# Reading a nanobody interface on a Pseudomonas RNA-directed DNA polymerase

An arginine on a helix near the end of the target chain is the most distinctive residue of this site, offering a binder a positive charge, a long side chain to lie against and a backbone to hydrogen-bond with. The target is an RNA-directed DNA polymerase from Pseudomonas, possibly just one domain of it, and the binder is a nanobody (VHH). Nothing here has been tested at the bench: the structures and all effects on binding are computed.

Target sequence: MSLGRLRDRLRGLLRRARGCKMANVIERINPVLRGWAGYFKLSQSKRPLEELDGWVRHKLRCVVWRQWKQPATRVRNLMRLGLSEARASKSASNGRGPWWNSGAAHMNQALPKKLWDRLGLVSILDAINRLSRIT

Starting nanobody: QVQLQESGGGLVQPGGSLRLSCAASGFTIDGGVVSWVRQAPGEGREWVSSILTILGFDWYADSVKGRFTIARDNVKNTLYLLMDSLKSDDTAVYYCAKDKGAVGPGEYDYWGQGTQVTVSS

In silico complex, binder last:
Amino acid sequence: MSLGRLRDRLRGLLRRARGCKMANVIERINPVLRGWAGYFKLSQSKRPLEELDGWVRHKLRCVVWRQWKQPATRVRNLMRLGLSEARASKSASNGRGPWWNSGAAHMNQALPKKLWDRLGLVSILDAINRLSRIT
Amino acid sequence: QVQLQESGGGLVQPGGSLRLSCAASGFTIDGGVVSWVRQAPGEGREWVSSILTILGFDWYADSVKGRFTIARDNVKNTLYLLMDSLKSDDTAVYYCAKDKGAVGPGEYDYWGQGTQVTVSS
Repeated sequence: MSLGRLRDRLRGLLRRARGCKMANVIERINPVLRGWAGYFKLSQSKRPLEELDGWVRHKLRCVVWRQWKQPATRVRNLMRLGLSEARASKSASNGRGPWWNSGAAHMNQALPKKLWDRLGLVSILDAINRLSRIT
Repeated sequence: QVQLQESGGGLVQPGGSLRLSCAASGFTIDGGVVSWVRQAPGEGREWVSSILTILGFDWYADSVKGRFTIARDNVKNTLYLLMDSLKSDDTAVYYCAKDKGAVGPGEYDYWGQGTQVTVSS
């Protein structure tokens, strides 16, 4: 069983989830992430799992960025998520694509790991760490 | 200035329903995370429900899931908590709170004065 197969499964789920509410997207991917955390709890290497968790958040930020569609909406929402007007304005109209913007500082600041955790997104690494503590 | 005013509490029988309101001023409730938190006598504060409109999220503590609904009215800039199938364990002062936004989960900047909900026969 490989991380490549997990990424492919998640890509399929996330592709079908475009235009869905983010809560429904998270509800659909969480069982997959949780199941794979069980498979990987004896893994000798944590770095590929950390990279996968980051990739998942990057994909979700990309879904959000695409849903905002227009620069004015992007400015408004980035400001509501804590960016200054100057930062939001530069970020909303920079000429880069959705994947680049979703990985950039402005989207990481607006939608950080702590927010995804609060919204209930499963982290494979965190789930493994919790399972190791509960013997 | 950010201000939050809760209302709609009262005495209700078990199985009954209530609708709490939280009028907000100084910020728009559809910006960041806004929450309902409750505190029973002699207990710490317990998170009840939150809404993040930008992402279309509303979510609930396990103890109230299926019975409570968080809602908003953007025109009135008002947050609601619709409580059904009330139990004696739901007796508490209910507060609405503004979260520190996306970066501070469960950390609250501003609180209302609270409204008392009492569930007893």

Numbering runs sequentially along each chain and follows no antibody scheme.

In the starting design, CDR2 supplies most of the nonpolar contact. Its Leu52 rests on target Leu115, Ile54 sits among target Trp68, Asn77, Arg80 and Leu81, and Leu55 meets target Val64. Binder Phe57 covers target Met22, Ala23, Ile26 and Leu119, while binder Trp59 lies against target Arg118 and Leu119 and hydrogen-bonds to the Arg118 backbone.

In CDR1, Asp30 forms a salt bridge with target Arg80. In CDR3, Asp99 forms one with target Arg118, Pro105 leans on that same arginine, and Ala102 touches target Leu115.

## 1. Pro105→Glu

Pro105→Glu in CDR3 leaves predicted binding about unchanged. The proline rests against target Arg118, whereas the glutamate finds no lasting partner, and binder Val103 picks up contact with target Leu115. An acid near an arginine does not automatically make a salt bridge, and the proline's contact appears dispensable. The starting design stays in place.

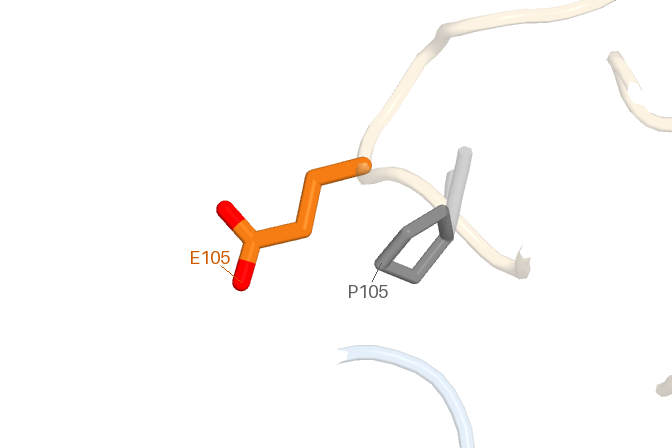
Pro105→Glu, with the old binder laid onto the new pose, the old side chain gray and the new one orange; target residues, blue in close-ups, are too distant to be drawn here. Throughout, dashed lines are the polar contacts of just the one model drawn; the description keeps to bonds found in a majority of the models.

## 2. Ile54→Val

With Ile54→Val in CDR2, computed binding goes up. Valine touches the same target residues as isoleucine: Trp68, Asn77, Arg80 and Leu81. Since a carbon can go without any partner being lost, a reasonable inference is that this spot is tight and the shorter side chain fits more comfortably. This variant becomes the best design so far.

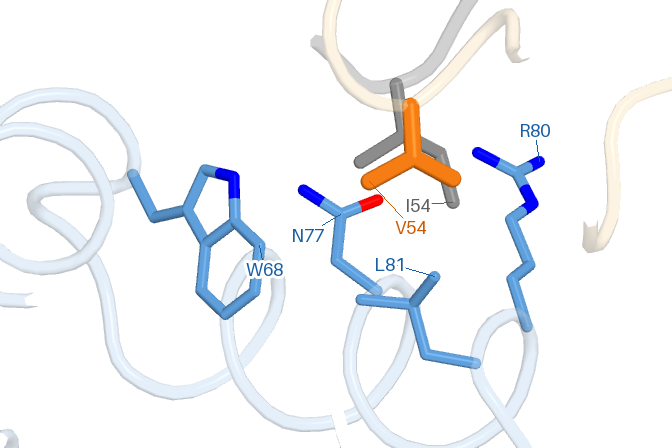
Ile54→Val among target Trp68, Asn77, Arg80 and Leu81.

## 3. Ala102→Asn and Pro105→Trp

The CDR3 pair Ala102→Asn and Pro105→Trp ranks worse. In the best design so far, Ala102 has no stable contact and Pro105 only grazes target Arg118. The new asparagine hydrogen-bonds to the backbone of target Arg80 and touches Leu81, while the tryptophan lies against target Lys114.

These added contacts do not explain the decline. Accommodating the larger side chains may cost the loop more than they return, but neither substitution can be singled out, and both are dropped.

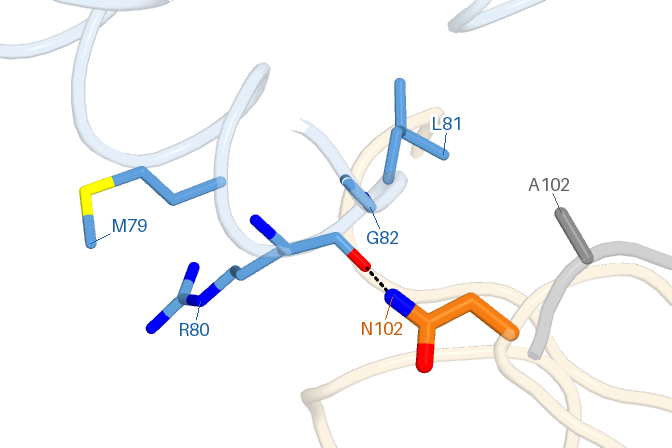
Ala102→Asn near target Met79, Arg80, Leu81 and Gly82, with the old binder laid onto the new pose.

## 4. Gly31→Asp and Val54→Ala

Combining Gly31→Asp in CDR1 with Val54→Ala in CDR2 gives a variant that outperforms the best design so far in silico. Position 31 only brushes target Arg80, before and after. Ala54 still nestles against target Asn77, Arg80 and Leu81, and its contact with target Trp68 changes from packing to a hydrogen bond made by the binder backbone. Binder Leu52 also reaches target Leu81.

The smaller side chain plausibly lets CDR2 settle closer. However, the added negative charge may also suit the nearby arginine, so the credit belongs to the pair. Both substitutions are carried forward.

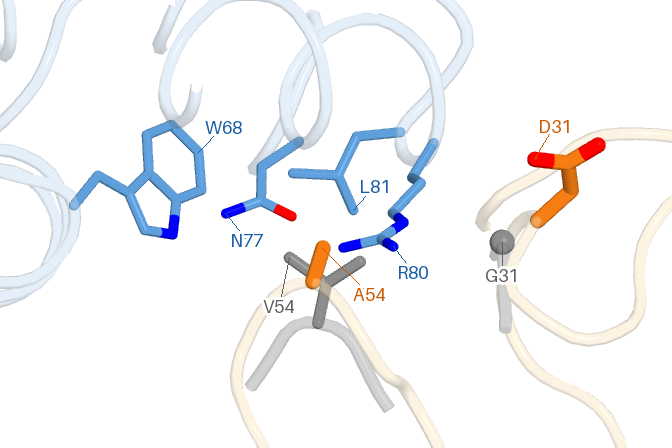
Val54→Ala and Gly31→Asp with target Trp68, Asn77, Arg80 and Leu81.

## 5. Val33→Tyr

Val33→Tyr in CDR1 is predicted to be very harmful. Tyrosine keeps the valine's contact with target Arg118 and adds a hydrogen bond to it. Meanwhile, binder Ala102 leaves target Leu81, and the backbone of binder Gly104 loses its hydrogen bond to Arg118. The large ring probably crowds CDR3, at a cost that the new bond cannot cover. Valine stays.

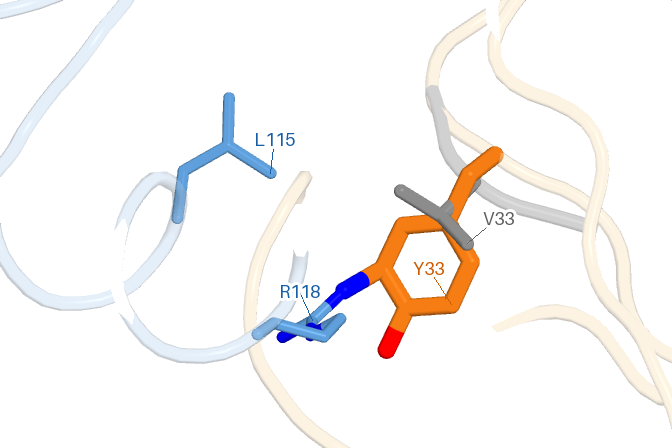
Val33→Tyr beside target Leu115 and Arg118.

## 6. Gly56→Lys and Gly104→Arg

Gly56→Lys in CDR2 and Gly104→Arg in CDR3 are together predicted to be harmless, though no help. Gly56 skims target Lys21, and the lysine replacing it holds on to nothing. Arg104 keeps the glycine's hydrogen bond to target Arg118, which is possible because the bond comes from the binder's main chain. Binder Leu52 gains contact with target Leu119, and binder Pro105 with Arg118, without net benefit. Neither substitution is kept.

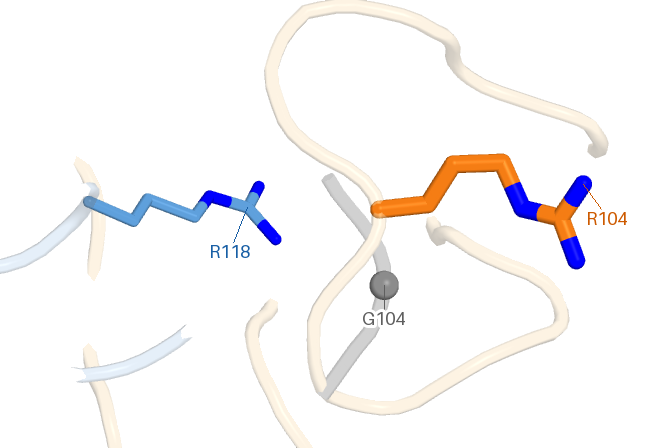
Gly104→Arg next to target Arg118.

## 7. Asp99→Ala

Computed binding goes down with Asp99→Ala in CDR3. The salt bridge to target Arg118 disappears, and alanine makes no lasting contact in its place. The backbone of binder Gly104 also lets go of Arg118, and the loop's backbone at Gly104 and Pro105 bonds to target Lys114 instead. The aspartate seems both to balance the arginine's charge and to help position the loop, and it is retained.

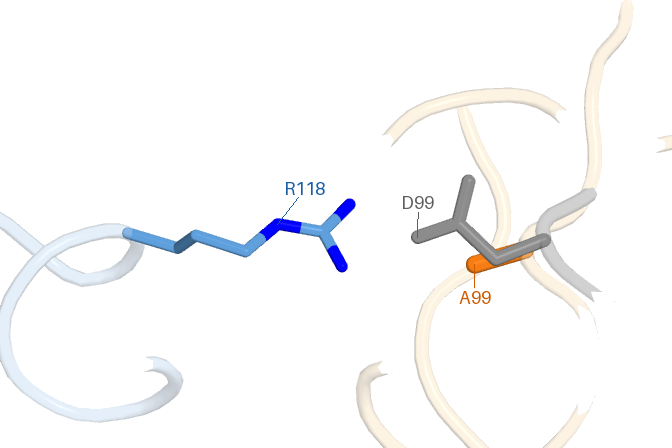
Asp99→Ala with target Arg118.

## 8. Asp30→Glu and Trp59→Lys

The variant carrying Asp30→Glu in CDR1 and Trp59→Lys in CDR2 underperforms in silico. Glutamate preserves the packing and salt bridge with target Arg80. Lysine, by contrast, gives up the tryptophan's packing and hydrogen bond at target Arg118 and makes only glancing contact with target Leu119 and Gly120.

Elsewhere, binder Leu52 shifts from target Leu81 to Leu119, and binder Thr53 meets Arg80. Target Ile26 loses binder Phe57, and Leu81 loses binder Ala102. Removal of the broad indole ring looks the likelier cause, although this pair cannot establish that. Both substitutions are discarded.

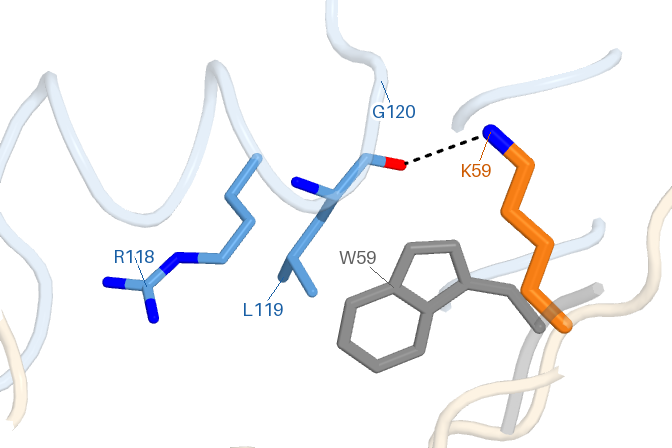
Trp59→Lys beside target Arg118, Leu119 and Gly120.

## 9. Thr53→Val and Phe57→Leu

Predicted binding is reduced when CDR2 takes Thr53→Val and Phe57→Leu. Val53 presses against target Arg80, which threonine hardly reaches. Leu57 keeps target Met22, Ala23 and Leu119 but falls short of Ile26.

The backbone of binder Ala54 gains a hydrogen bond to target Asn77. Against that, binder Leu52 loses target Leu81, and target Arg118 loses both its packing with binder Trp59 and its bond to binder Gly104. The cost may lie in this wider rearrangement, and either substitution could be responsible. The best design so far is unchanged.

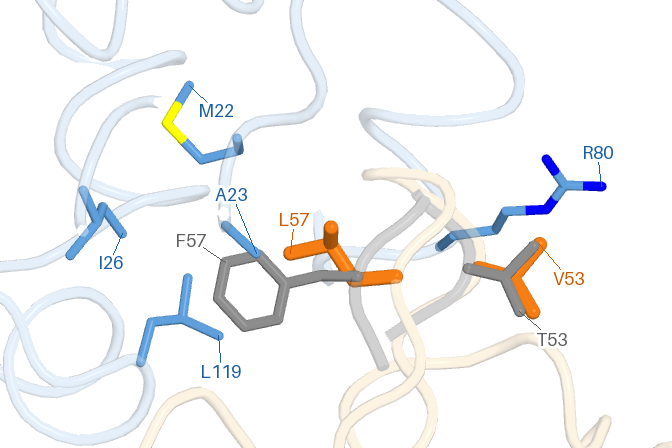
Phe57→Leu and Thr53→Val with target Met22, Ala23, Ile26, Arg80 and Leu119.

## 10. Gly32→Asp and Leu52→Phe

Gly32→Asp in CDR1 plus Leu52→Phe in CDR2 ranks far worse. Gly32 makes a backbone-to-backbone hydrogen bond with target Arg80, and aspartate loses it. Binder Asp30 also comes off Arg80, with the salt bridge passing to binder Asp31, and binder Val33 leaves target Arg118. Phe52 touches target Arg80 and Leu81, where leucine spans Leu81 and Leu115.

Both positions gain bulk, and both loops appear to be disturbed, so the blame cannot be divided. Neither substitution goes forward.

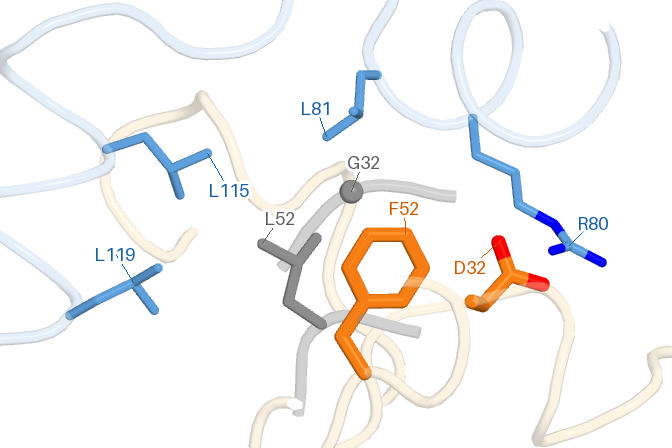
Leu52→Phe and Gly32→Asp among target Arg80, Leu81, Leu115 and Leu119.

## 11. Gly32→Ser

Gly32→Ser on its own is predicted to be harmful. Again the main-chain bond from position 32 to target Arg80 goes, along with the contact between binder Val33 and target Arg118. Arg80 gains a backbone hydrogen bond from binder Asp30 and a salt bridge with binder Asp31, but these do not compensate.

Serine and aspartate share these losses, which suggests that the loop needs glycine's tiny size or its freedom of backbone angles. Glycine remains.

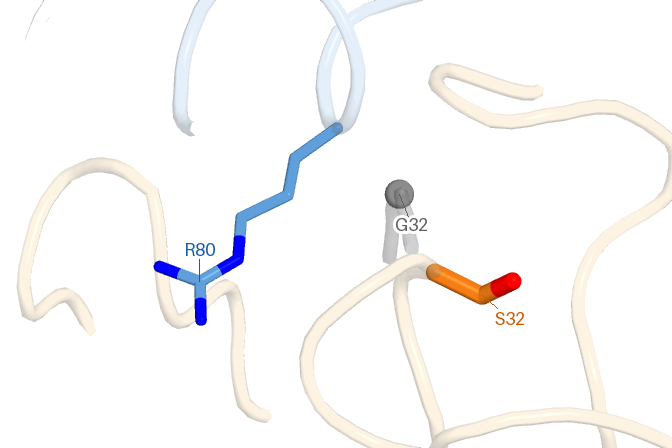
Gly32→Ser next to target Arg80.

## 12. Phe57→Val

After Phe57→Val in CDR2, computed binding holds about level. Valine reaches only target Met22, giving up Ala23, Ile26 and Leu119. The ring's extensive contact apparently contributes less than its appearance suggests, which also cautions against blaming variant 9 simply on the missing phenylalanine. With no gain from the change, Phe57 is kept.

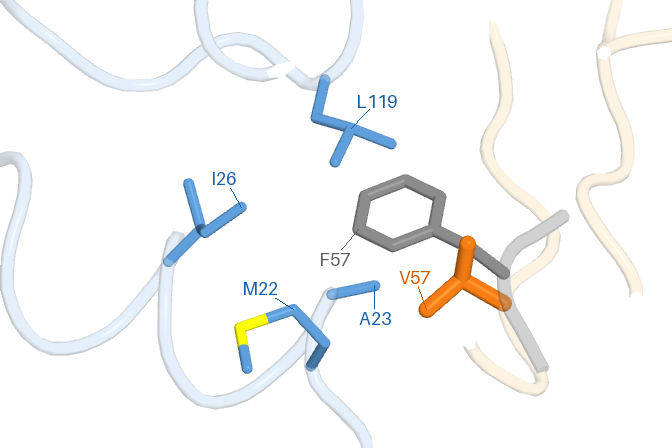
Phe57→Val with target Met22, Ala23, Ile26 and Leu119.

## 13. Gly104→Tyr and Gly106→Asp

Making both Gly104→Tyr and Gly106→Asp in CDR3 reduces predicted binding. Neither new residue engages the target steadily, so target Arg118 loses the backbone hydrogen bond from position 104 and a faint touch from position 106. Binder Ala102 also slips off target Leu81.

Replacing both glycines may change the loop's shape. Position 104 accepts arginine in variant 6, however, so it has no strict need for glycine. The pair is set aside.

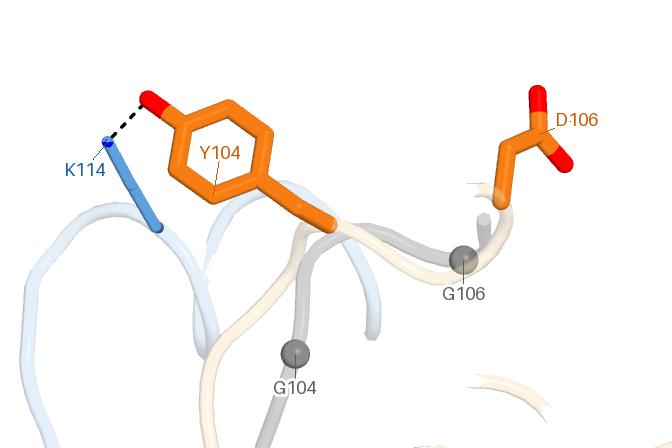
Gly104→Tyr and Gly106→Asp with target Lys114, the old binder laid onto the new pose.

## 14. Ala54→Thr

Computed binding drops sharply with Ala54→Thr in CDR2. Threonine still meets target Asn77, Arg80 and Leu81, but the backbone hydrogen bond to target Trp68 is gone, as is the contact between binder Leu52 and Leu81.

These are the very features that appear with alanine in variant 4. Threonine, valine and isoleucine all branch at the beta carbon, and none shows the Trp68 bond, so bulk close to the backbone probably holds the loop away. Partly burying a hydroxyl may add to the penalty. Alanine stays.

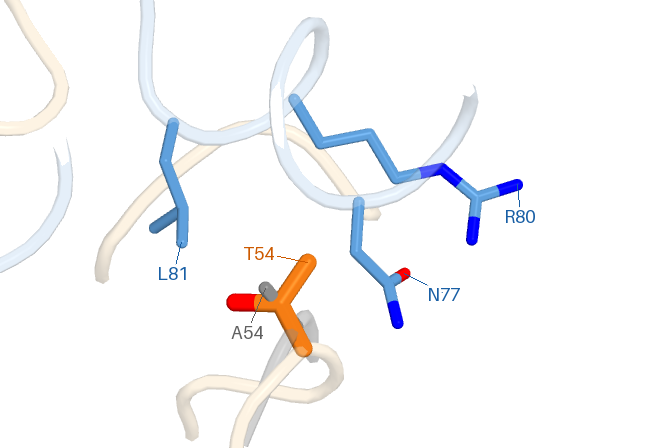
Ala54→Thr against target Asn77, Arg80 and Leu81.

## 15. Asp31→Thr and Leu52→Tyr

With Asp31→Thr in CDR1 and Leu52→Tyr in CDR2, the design underperforms by a wide margin in silico. Beforehand, Asp31 lightly touches target Arg80, and Leu52 sits against target Leu81 and Leu115. Afterwards, the nanobody cannot be placed reliably, so there are no new contacts to interpret.

Both variants with an aromatic ring at position 52 fare very poorly, hinting at limited room, but each carries a second substitution. Asp31 and Leu52 are retained.

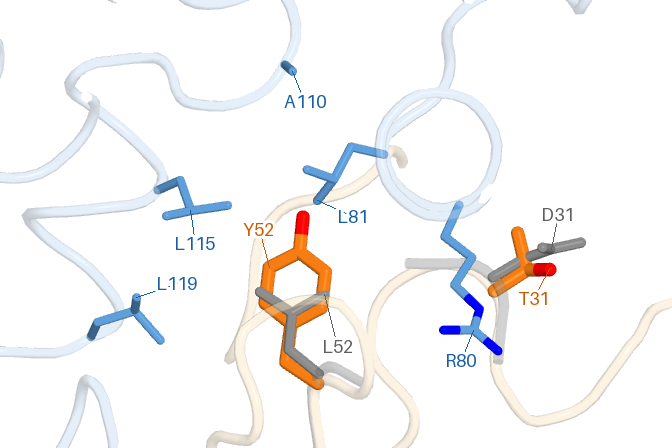
Leu52→Tyr and Asp31→Thr with target Arg80, Leu81, Ala110, Leu115 and Leu119.

## 16. Trp59→Gln

Trp59→Gln in CDR2 ranks worse. Glutamine hydrogen-bonds to the backbone of target Leu119 in place of Arg118, and it lacks the tryptophan's packing against both. Binder Val33 and Gly104 also lose Arg118. New contacts from binder Ser50, Leu52 and Thr53, to target Arg118, Leu119 and Arg80 respectively, do not make up the difference.

This single substitution supports the suspicion from variant 8 that a flexible polar side chain is a poor stand-in for the flat indole. Tryptophan is kept.

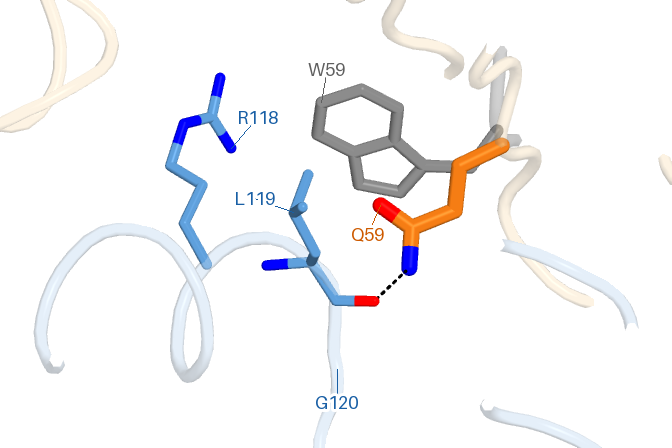
Trp59→Gln beside target Arg118, Leu119 and Gly120.

## 17. Val103→Glu

Predicted binding is essentially unchanged by Val103→Glu in CDR3. Valine lies against target Pro112 and Leu115, while glutamate has no persistent partner. Binder Val33 and Gly104 lose target Arg118, and binder Ala102 loses target Leu81. In exchange, binder Ser50 hydrogen-bonds to Arg118, and binder Leu52 and Leu55 reach target Leu119 and Trp116 respectively. The gains and losses may roughly cancel, and the substitution is not adopted.

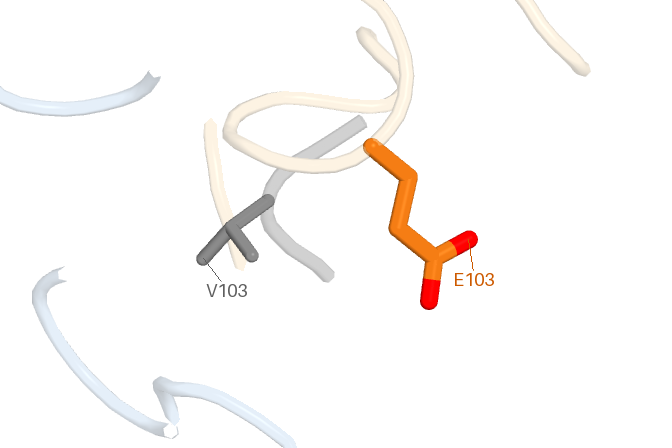
Val103→Glu, with the old binder laid onto the new pose and no target residue near enough to draw.

## The overall best design

The best design is variant 4, which differs from the start by Gly31→Asp and Ile54→Ala. It ranks far better than the starting nanobody, and its interface is predicted with confidence.

Final nanobody: QVQLQESGGGLVQPGGSLRLSCAASGFTIDDGVVSWVRQAPGEGREWVSSILTALGFDWYADSVKGRFTIARDNVKNTLYLLMDSLKSDDTAVYYCAKDKGAVGPGEYDYWGQGTQVTVSS

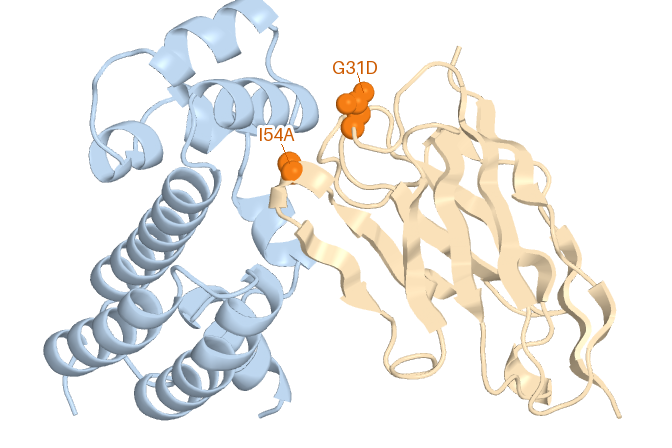
The whole final complex, with the target pale blue, the binder pale orange and the changed side chains, Asp31 and Ala54, as orange spheres.

## What this target wants from a binder

The predictions favor a binder that engages target Arg80 and Arg118 while fitting CDR2 closely against the surface around target Trp68, Leu81 and Leu115. At binder position 54 they favor a small side chain, alanine being the best tried, with its backbone bonded to Trp68. Leucine is the safest choice at position 52.

At target Arg118, the favored binder partners are an acid at position 99 and tryptophan at position 59, with a compact valine at position 33. At target Arg80, they are glycine at position 32 for the backbone bond and, judging from contacts alone, an acid at position 30. Binder Asp31 belongs to the best design, but its own contribution is never isolated.

Binder positions 56, 57, 103, 104 and 105 each accept at least one substitution with little predicted effect. The changes to avoid are beta-branched residues at 54, a side chain at 32, a large ring at 33 and probably at 52, and removal of Asp99 or Trp59. On this surface, the predictions reward a close backbone fit more than extra contacts from bigger side chains.